Nanobody design against a DUF943 family protein

The starting design was a 115-residue nanobody (VHH), modelled with all three of its CDR loops against a DUF943 family protein from Enterobacterales. The target sequence may represent a single domain. All structures and binding effects described here came from computation, and none was measured in a laboratory.

Target sequence: MKIIAVYSDGSYADVLVKNFPLTDNSKIKWWQKNIPMMKKRFNVPEPSENGVFHVSFWNFDDGYKPAGKEDLLCFNQMKSEVRCVEKKKLMEVKKNKNGEVSILTDDAYVLSKKSTFIKRE

Starting nanobody: EVQLVESGGGLVQTGDSLRLSCAASGSLSNVLFIAWFRQAPGKQRELVARVYFSGRTNYADFAKVRFTISRDTAKQTVYLQMSSLRPEDTAVYYCAVIQGVDEYWGQGTQVTVSS

Residues are numbered sequentially along each chain, not by an antibody scheme. The nanobody covered a target strand running from Ile3 to Asp9, the helical residues Arg41 and Phe42, and neighbouring loops. CDR1 lay against the strand, Phe42, Gln77 and Met78. CDR2 made polar contacts with Asp9, Asn43 and Glu46 and leaned on Asn76 and Gln77, while CDR3 met the beginning of the strand and the helix.

Step 1 changed the binder's asparagine 58 to glutamate, in CDR2, and was predicted to be damaging. Asn58 had only grazed the target's Asn43 and Glu46. The glutamate gained a hydrogen bond to Asn43 but brought its negative charge close to Glu46, and the repulsion probably outweighed the new bond.

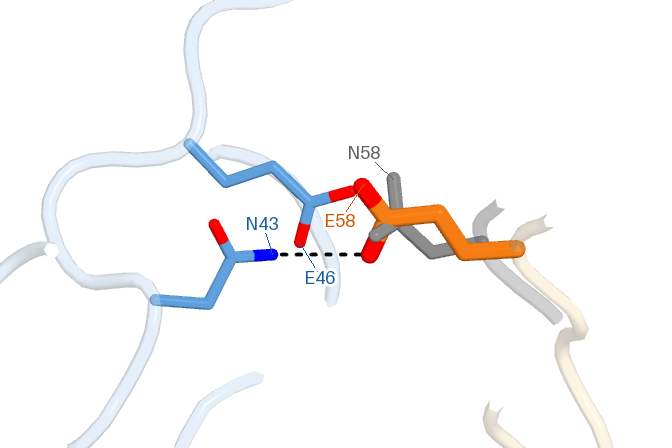
Asparagine 58 to glutamate near the target's Asn43 and Glu46, with the old side chain in gray, the new one in orange and target residues in blue. The close-ups each come from a single predicted structure, whose polar contacts are dashed; the text follows the consensus of the predictions, so the two can differ.

Step 2, arginine 50 to serine in CDR2, was strongly disfavored by the calculation. Arg50 had rested against the target's Asn43, and the variant could not be placed reliably on the target. Serine was probably too short to supply the same surface.

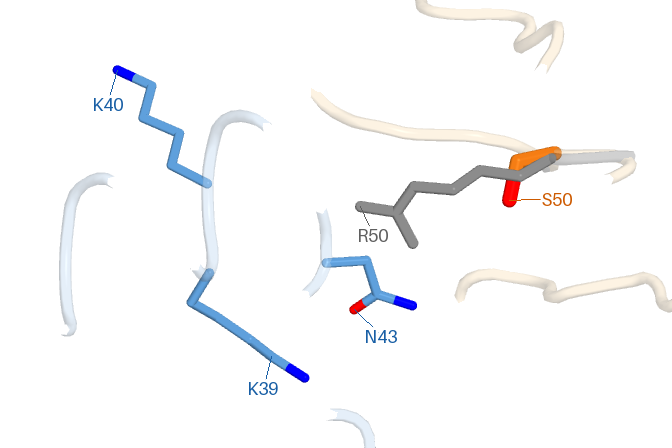
Arginine 50 to serine, overlaid on the earlier pose, with the target's Lys39, Lys40 and Asn43.

In step 3, valine 31 to asparagine in CDR1 gave what was expected to be a much weaker binder. Its position on the target was uncertain. Val31 had only brushed the target's Gln77, so the contacts did not explain the result, although the valine may have helped shape its own loop.

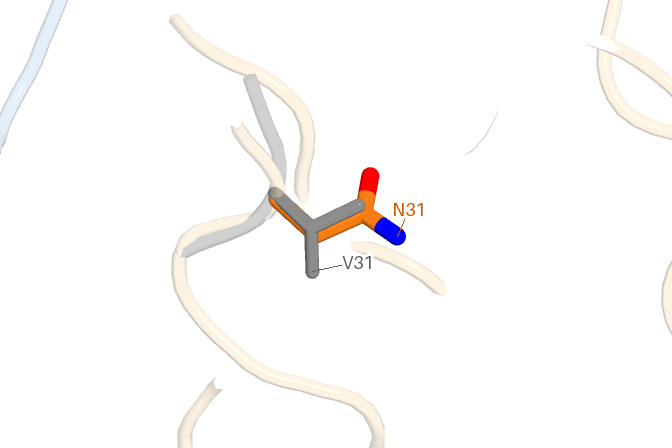
Valine 31 to asparagine, overlaid on the earlier pose, with no target residue near enough to be drawn.

Step 4 took leucine 32 to phenylalanine, also in CDR1, and was predicted to be very damaging. Leu32 had nestled among the target's Val6, Tyr7, Ser8 and Phe42, where strand and helix met. No dependable arrangement emerged with phenylalanine, whose rigid ring may have been too bulky for that space.

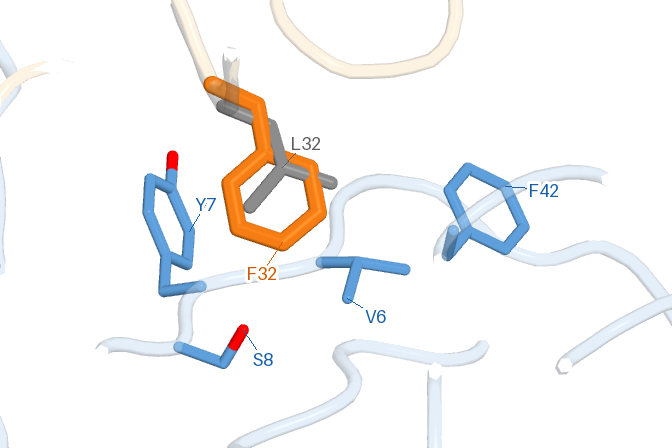
Leucine 32 to phenylalanine among the target's Val6, Tyr7, Ser8 and Phe42.

The calculation strongly disfavored step 5, tyrosine 52 to phenylalanine in CDR2. Tyr52 had hydrogen-bonded to the target's Asn43 and Glu46, and the variant found no convincing way to sit. Since the substitution removed only the hydroxyl, those bonds appeared to be important.

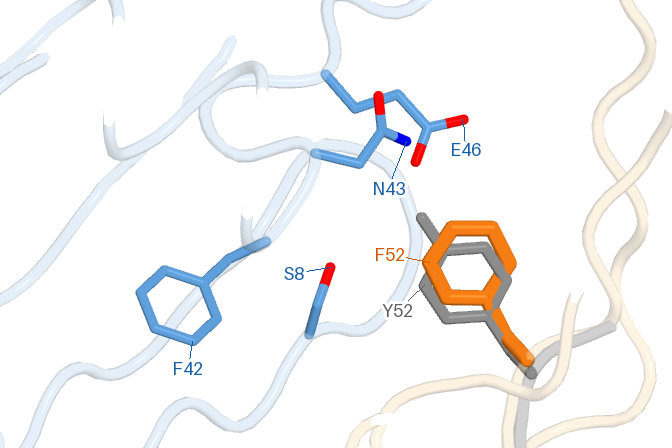
Tyrosine 52 to phenylalanine beside the target's Ser8, Phe42, Asn43 and Glu46.

Step 6, tyrosine 52 to serine, was expected to make a far weaker binder. Again the modelled complex was unreliable. Serine kept a hydroxyl but held it close to the backbone, presumably out of reach of the target's Asn43 and Glu46.

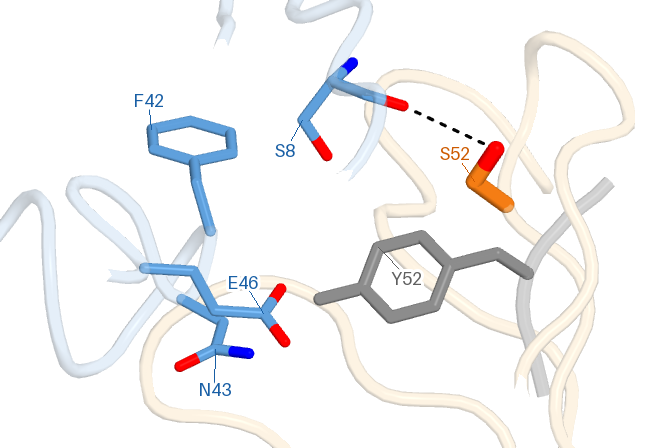
Tyrosine 52 to serine beside the target's Ser8, Phe42, Asn43 and Glu46.

Changing asparagine 30 to tyrosine in CDR1, step 7, was predicted to do severe damage. Asn30 had lain against the target's Tyr7 and Met78, with a hydrogen bond to Tyr7 and a backbone-to-backbone bond with Gln77. The tyrosine still touched Tyr7 and Met78 but made neither bond, suggesting that a larger surface could not replace precise polar contacts.

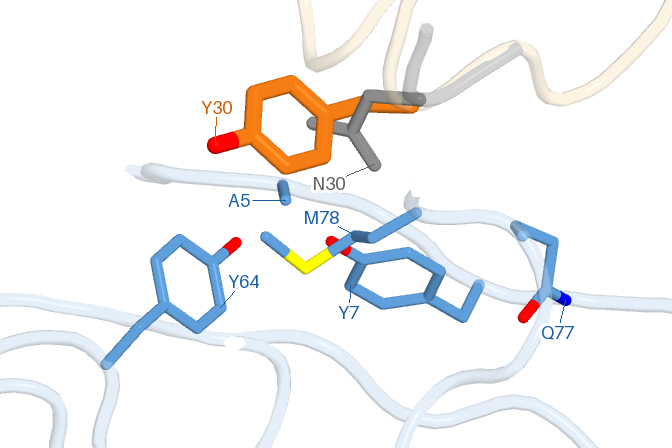
Asparagine 30 to tyrosine with the target's Ala5, Tyr7, Tyr64, Gln77 and Met78.

Step 8, arginine 56 to asparagine in CDR2, was predicted to be tolerated, about level with the running best. Arg56 had formed salt bridges with the target's Asp9 and Glu46. Asparagine instead hydrogen-bonded to the side chain and backbone of Asp9, while the binder's Asn58 gained a bond to Glu46 and its Tyr52 settled against Ser8. This neutral network seemed to compensate for the lost charge, but with no clear gain, arginine stayed.

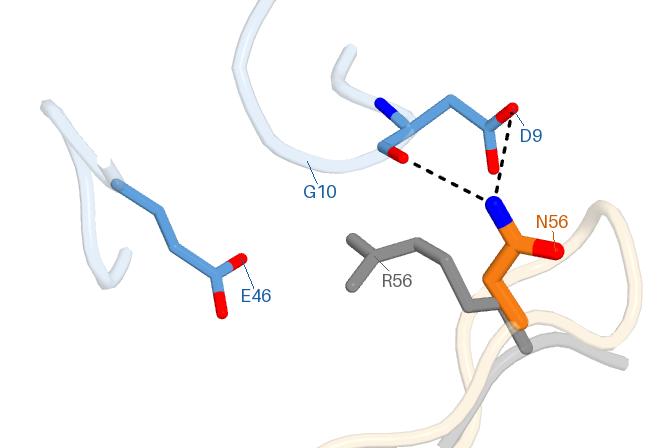
Arginine 56 to asparagine near the target's Asp9, Gly10 and Glu46.

In step 9, serine 54 to isoleucine in CDR2 was disfavored by the calculation. Ser54 had hydrogen-bonded to the target's Asp9, whereas isoleucine merely pressed against it. A hydrocarbon side chain was probably a poor neighbour for a carboxylate, which prefers water or a hydrogen-bond donor.

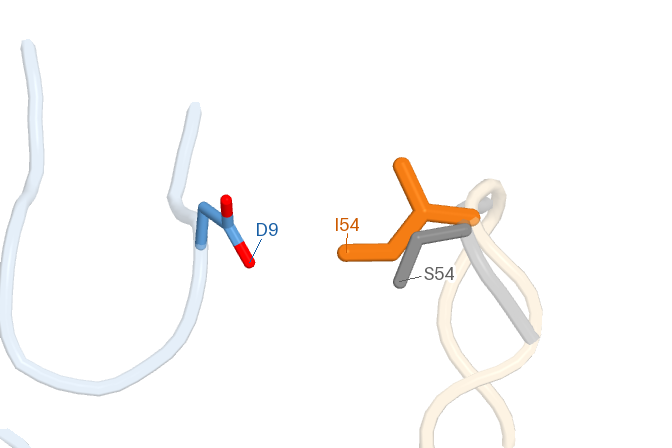
Serine 54 to isoleucine next to the target's Asp9.

Step 10 changed asparagine 30 to threonine, and a much weaker binder was expected. The variant had no trustworthy placement. Threonine is small and polar, but it is branched near the backbone and lacks an amide. Together with the tyrosine result, this suggested that the bonds to the target's Tyr7 and Gln77 depended on asparagine's particular geometry.

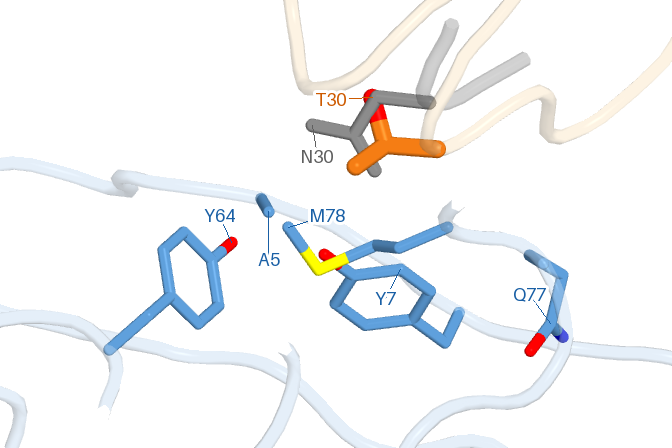
Asparagine 30 to threonine with the target's Ala5, Tyr7, Tyr64, Gln77 and Met78.

Step 11, tyrosine 52 to arginine, was heavily disfavored by the calculation. Arginine might in principle have paired with the target's Glu46, yet no well-defined complex resulted. All three replacements at this position pointed to a need for tyrosine's combination of a rigid ring and a hydroxyl at its tip.

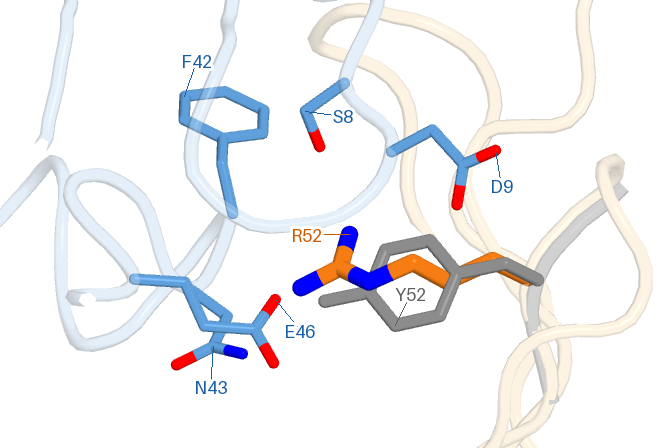
Tyrosine 52 to arginine, overlaid on the earlier pose, with the target's Ser8, Asp9, Phe42, Asn43 and Glu46.

Leucine 32 to threonine, in step 12, was predicted to be highly damaging. Threonine made a hydrogen bond to the backbone of the target's Val6 but gave up leucine's close fit against the strand and Phe42. With both a larger aromatic and a smaller polar residue disfavored, the site appeared to want a medium-sized aliphatic side chain.

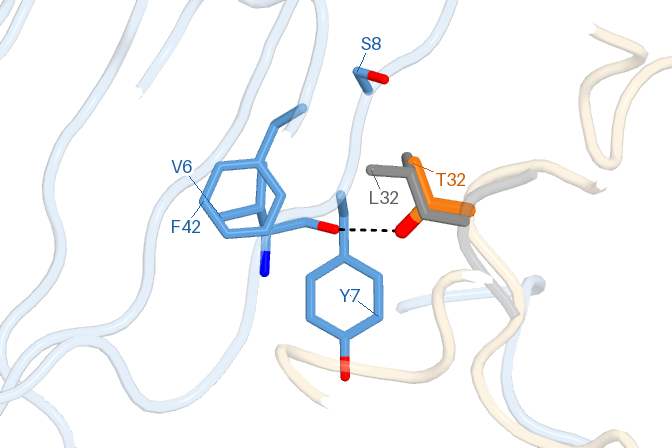
Leucine 32 to threonine among the target's Val6, Tyr7, Ser8 and Phe42.

Step 13 changed leucine 28 to isoleucine, in CDR1, and was predicted to be advantageous. Leu28 had scarcely reached the target's Lys79, while isoleucine lay firmly against it. Lysine has a long hydrocarbon stem, and the different branching probably fitted it more closely. This variant became the running best, and Ile28 was carried forward.

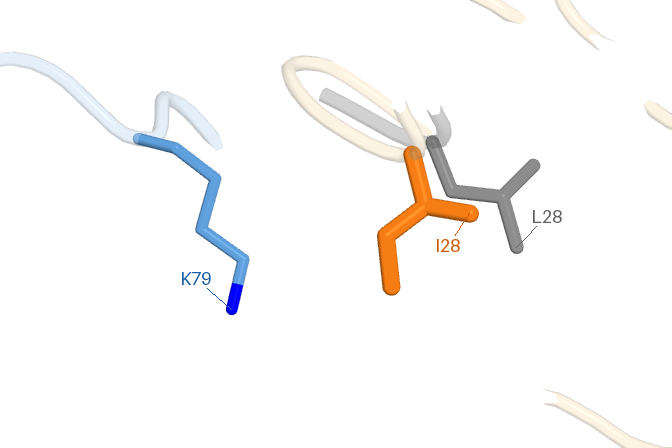
Leucine 28 to isoleucine next to the target's Lys79.

Step 14, phenylalanine 53 to asparagine in CDR2, was expected to give a far weaker binder than the new running best. The ring had rested on the target's Asn76 and Gln77, but asparagine kept only a glancing contact with Gln77. The binder's Ile28 also lost its contact with Lys79, Ser29 its hydrogen bond to the Lys79 backbone, and Leu32 its contact with Tyr7. The ring therefore seemed to help keep CDR1 seated.

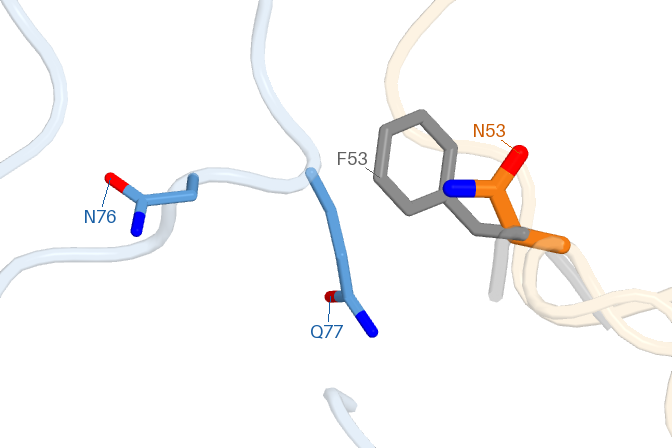
Phenylalanine 53 to asparagine beside the target's Asn76 and Gln77.

The calculation disfavored step 15, glutamate 103 to glutamine in CDR3. Glu103 had formed a salt bridge with the target's Arg41, and glutamine hardly met that residue. The two side chains are nearly the same size, so the lost charge was the likely cause.

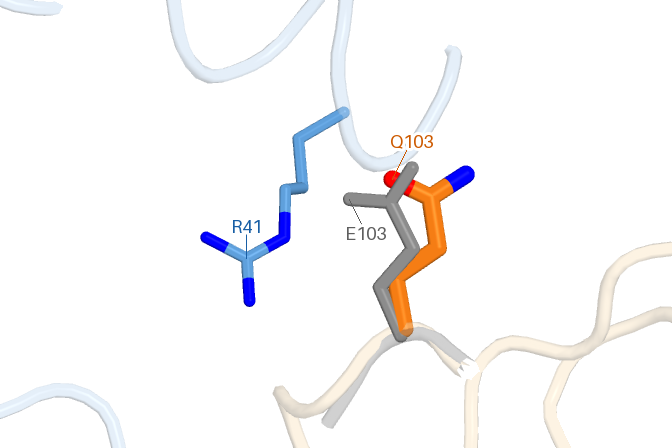
Glutamate 103 to glutamine near the target's Arg41.

Step 16, valine 101 to alanine in CDR3, was strongly favored by the calculation. Val101 had sat against the target's Ile3, Ile4, Ala5 and Phe42, with a backbone hydrogen bond to Arg41. Alanine gave up the Ala5 contact and the Arg41 bond but kept the rest. Its backbone now bonded to that of Ile4, and the backbone of the binder's Gly100 bonded to that of Val6. The smaller side chain probably let CDR3 draw close enough to pair with the target strand, as in a beta sheet. Ala101 was kept.

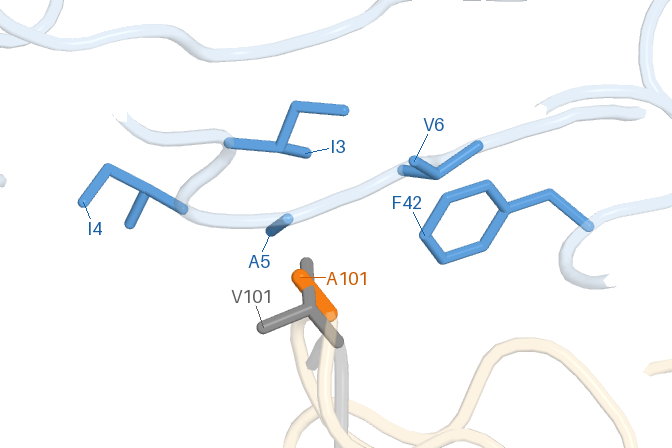
Valine 101 to alanine with the target's Ile3, Ile4, Ala5, Val6 and Phe42.

The overall best design combined leucine 28 to isoleucine with valine 101 to alanine. It was expected to be a much stronger binder than the starting design, and its interface was modelled with confidence. The binder's Ser54 and Glu103 remained in the sequence, but their bonds to Asp9 and Arg41 no longer appeared, so their roles were less certain.

Final nanobody: EVQLVESGGGLVQTGDSLRLSCAASGSISNVLFIAWFRQAPGKQRELVARVYFSGRTNYADFAKVRFTISRDTAKQTVYLQMSSLRPEDTAVYYCAVIQGADEYWGQGTQVTVSS

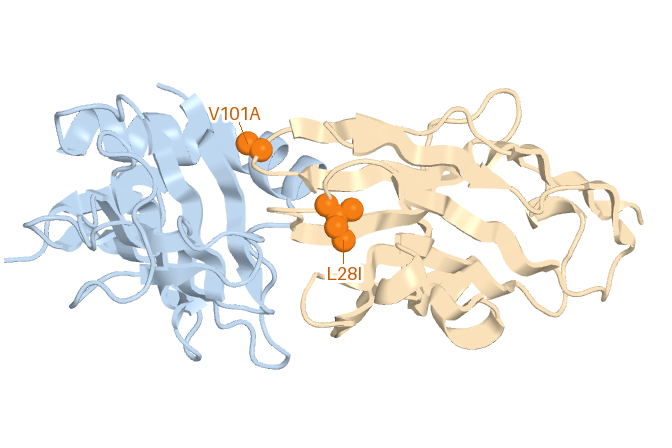
The whole final complex, with the target in pale blue, the binder in pale orange and the side chains that differ from the start as orange spheres.

Against this target, the predictions favored a CDR3 that paired its backbone with the strand at Ile4 and Val6, using Gly100 and a small side chain at binder position 101. In CDR1 they favored isoleucine at 28 against the target's Lys79, asparagine at 30 for Tyr7 and Gln77, valine at 31, and leucine at 32 between the strand and Phe42. The binder's Phe33 and Ile98 also covered Phe42, though neither was varied.

In CDR2, the predictions favored the long Arg50 against the target's Asn43, Tyr52 bonding to Asn43 and Glu46, and the ring of Phe53 over Asn76 and Gln77. Position 56 accepted either arginine or asparagine as a donor to Asp9. The calculation argued against placing negative charge beside the target's Glu46, setting a hydrophobic side chain against Asp9, neutralizing the binder's Glu103, or changing the size and shape of the closely fitted binder residues 30, 32, 52 and 53.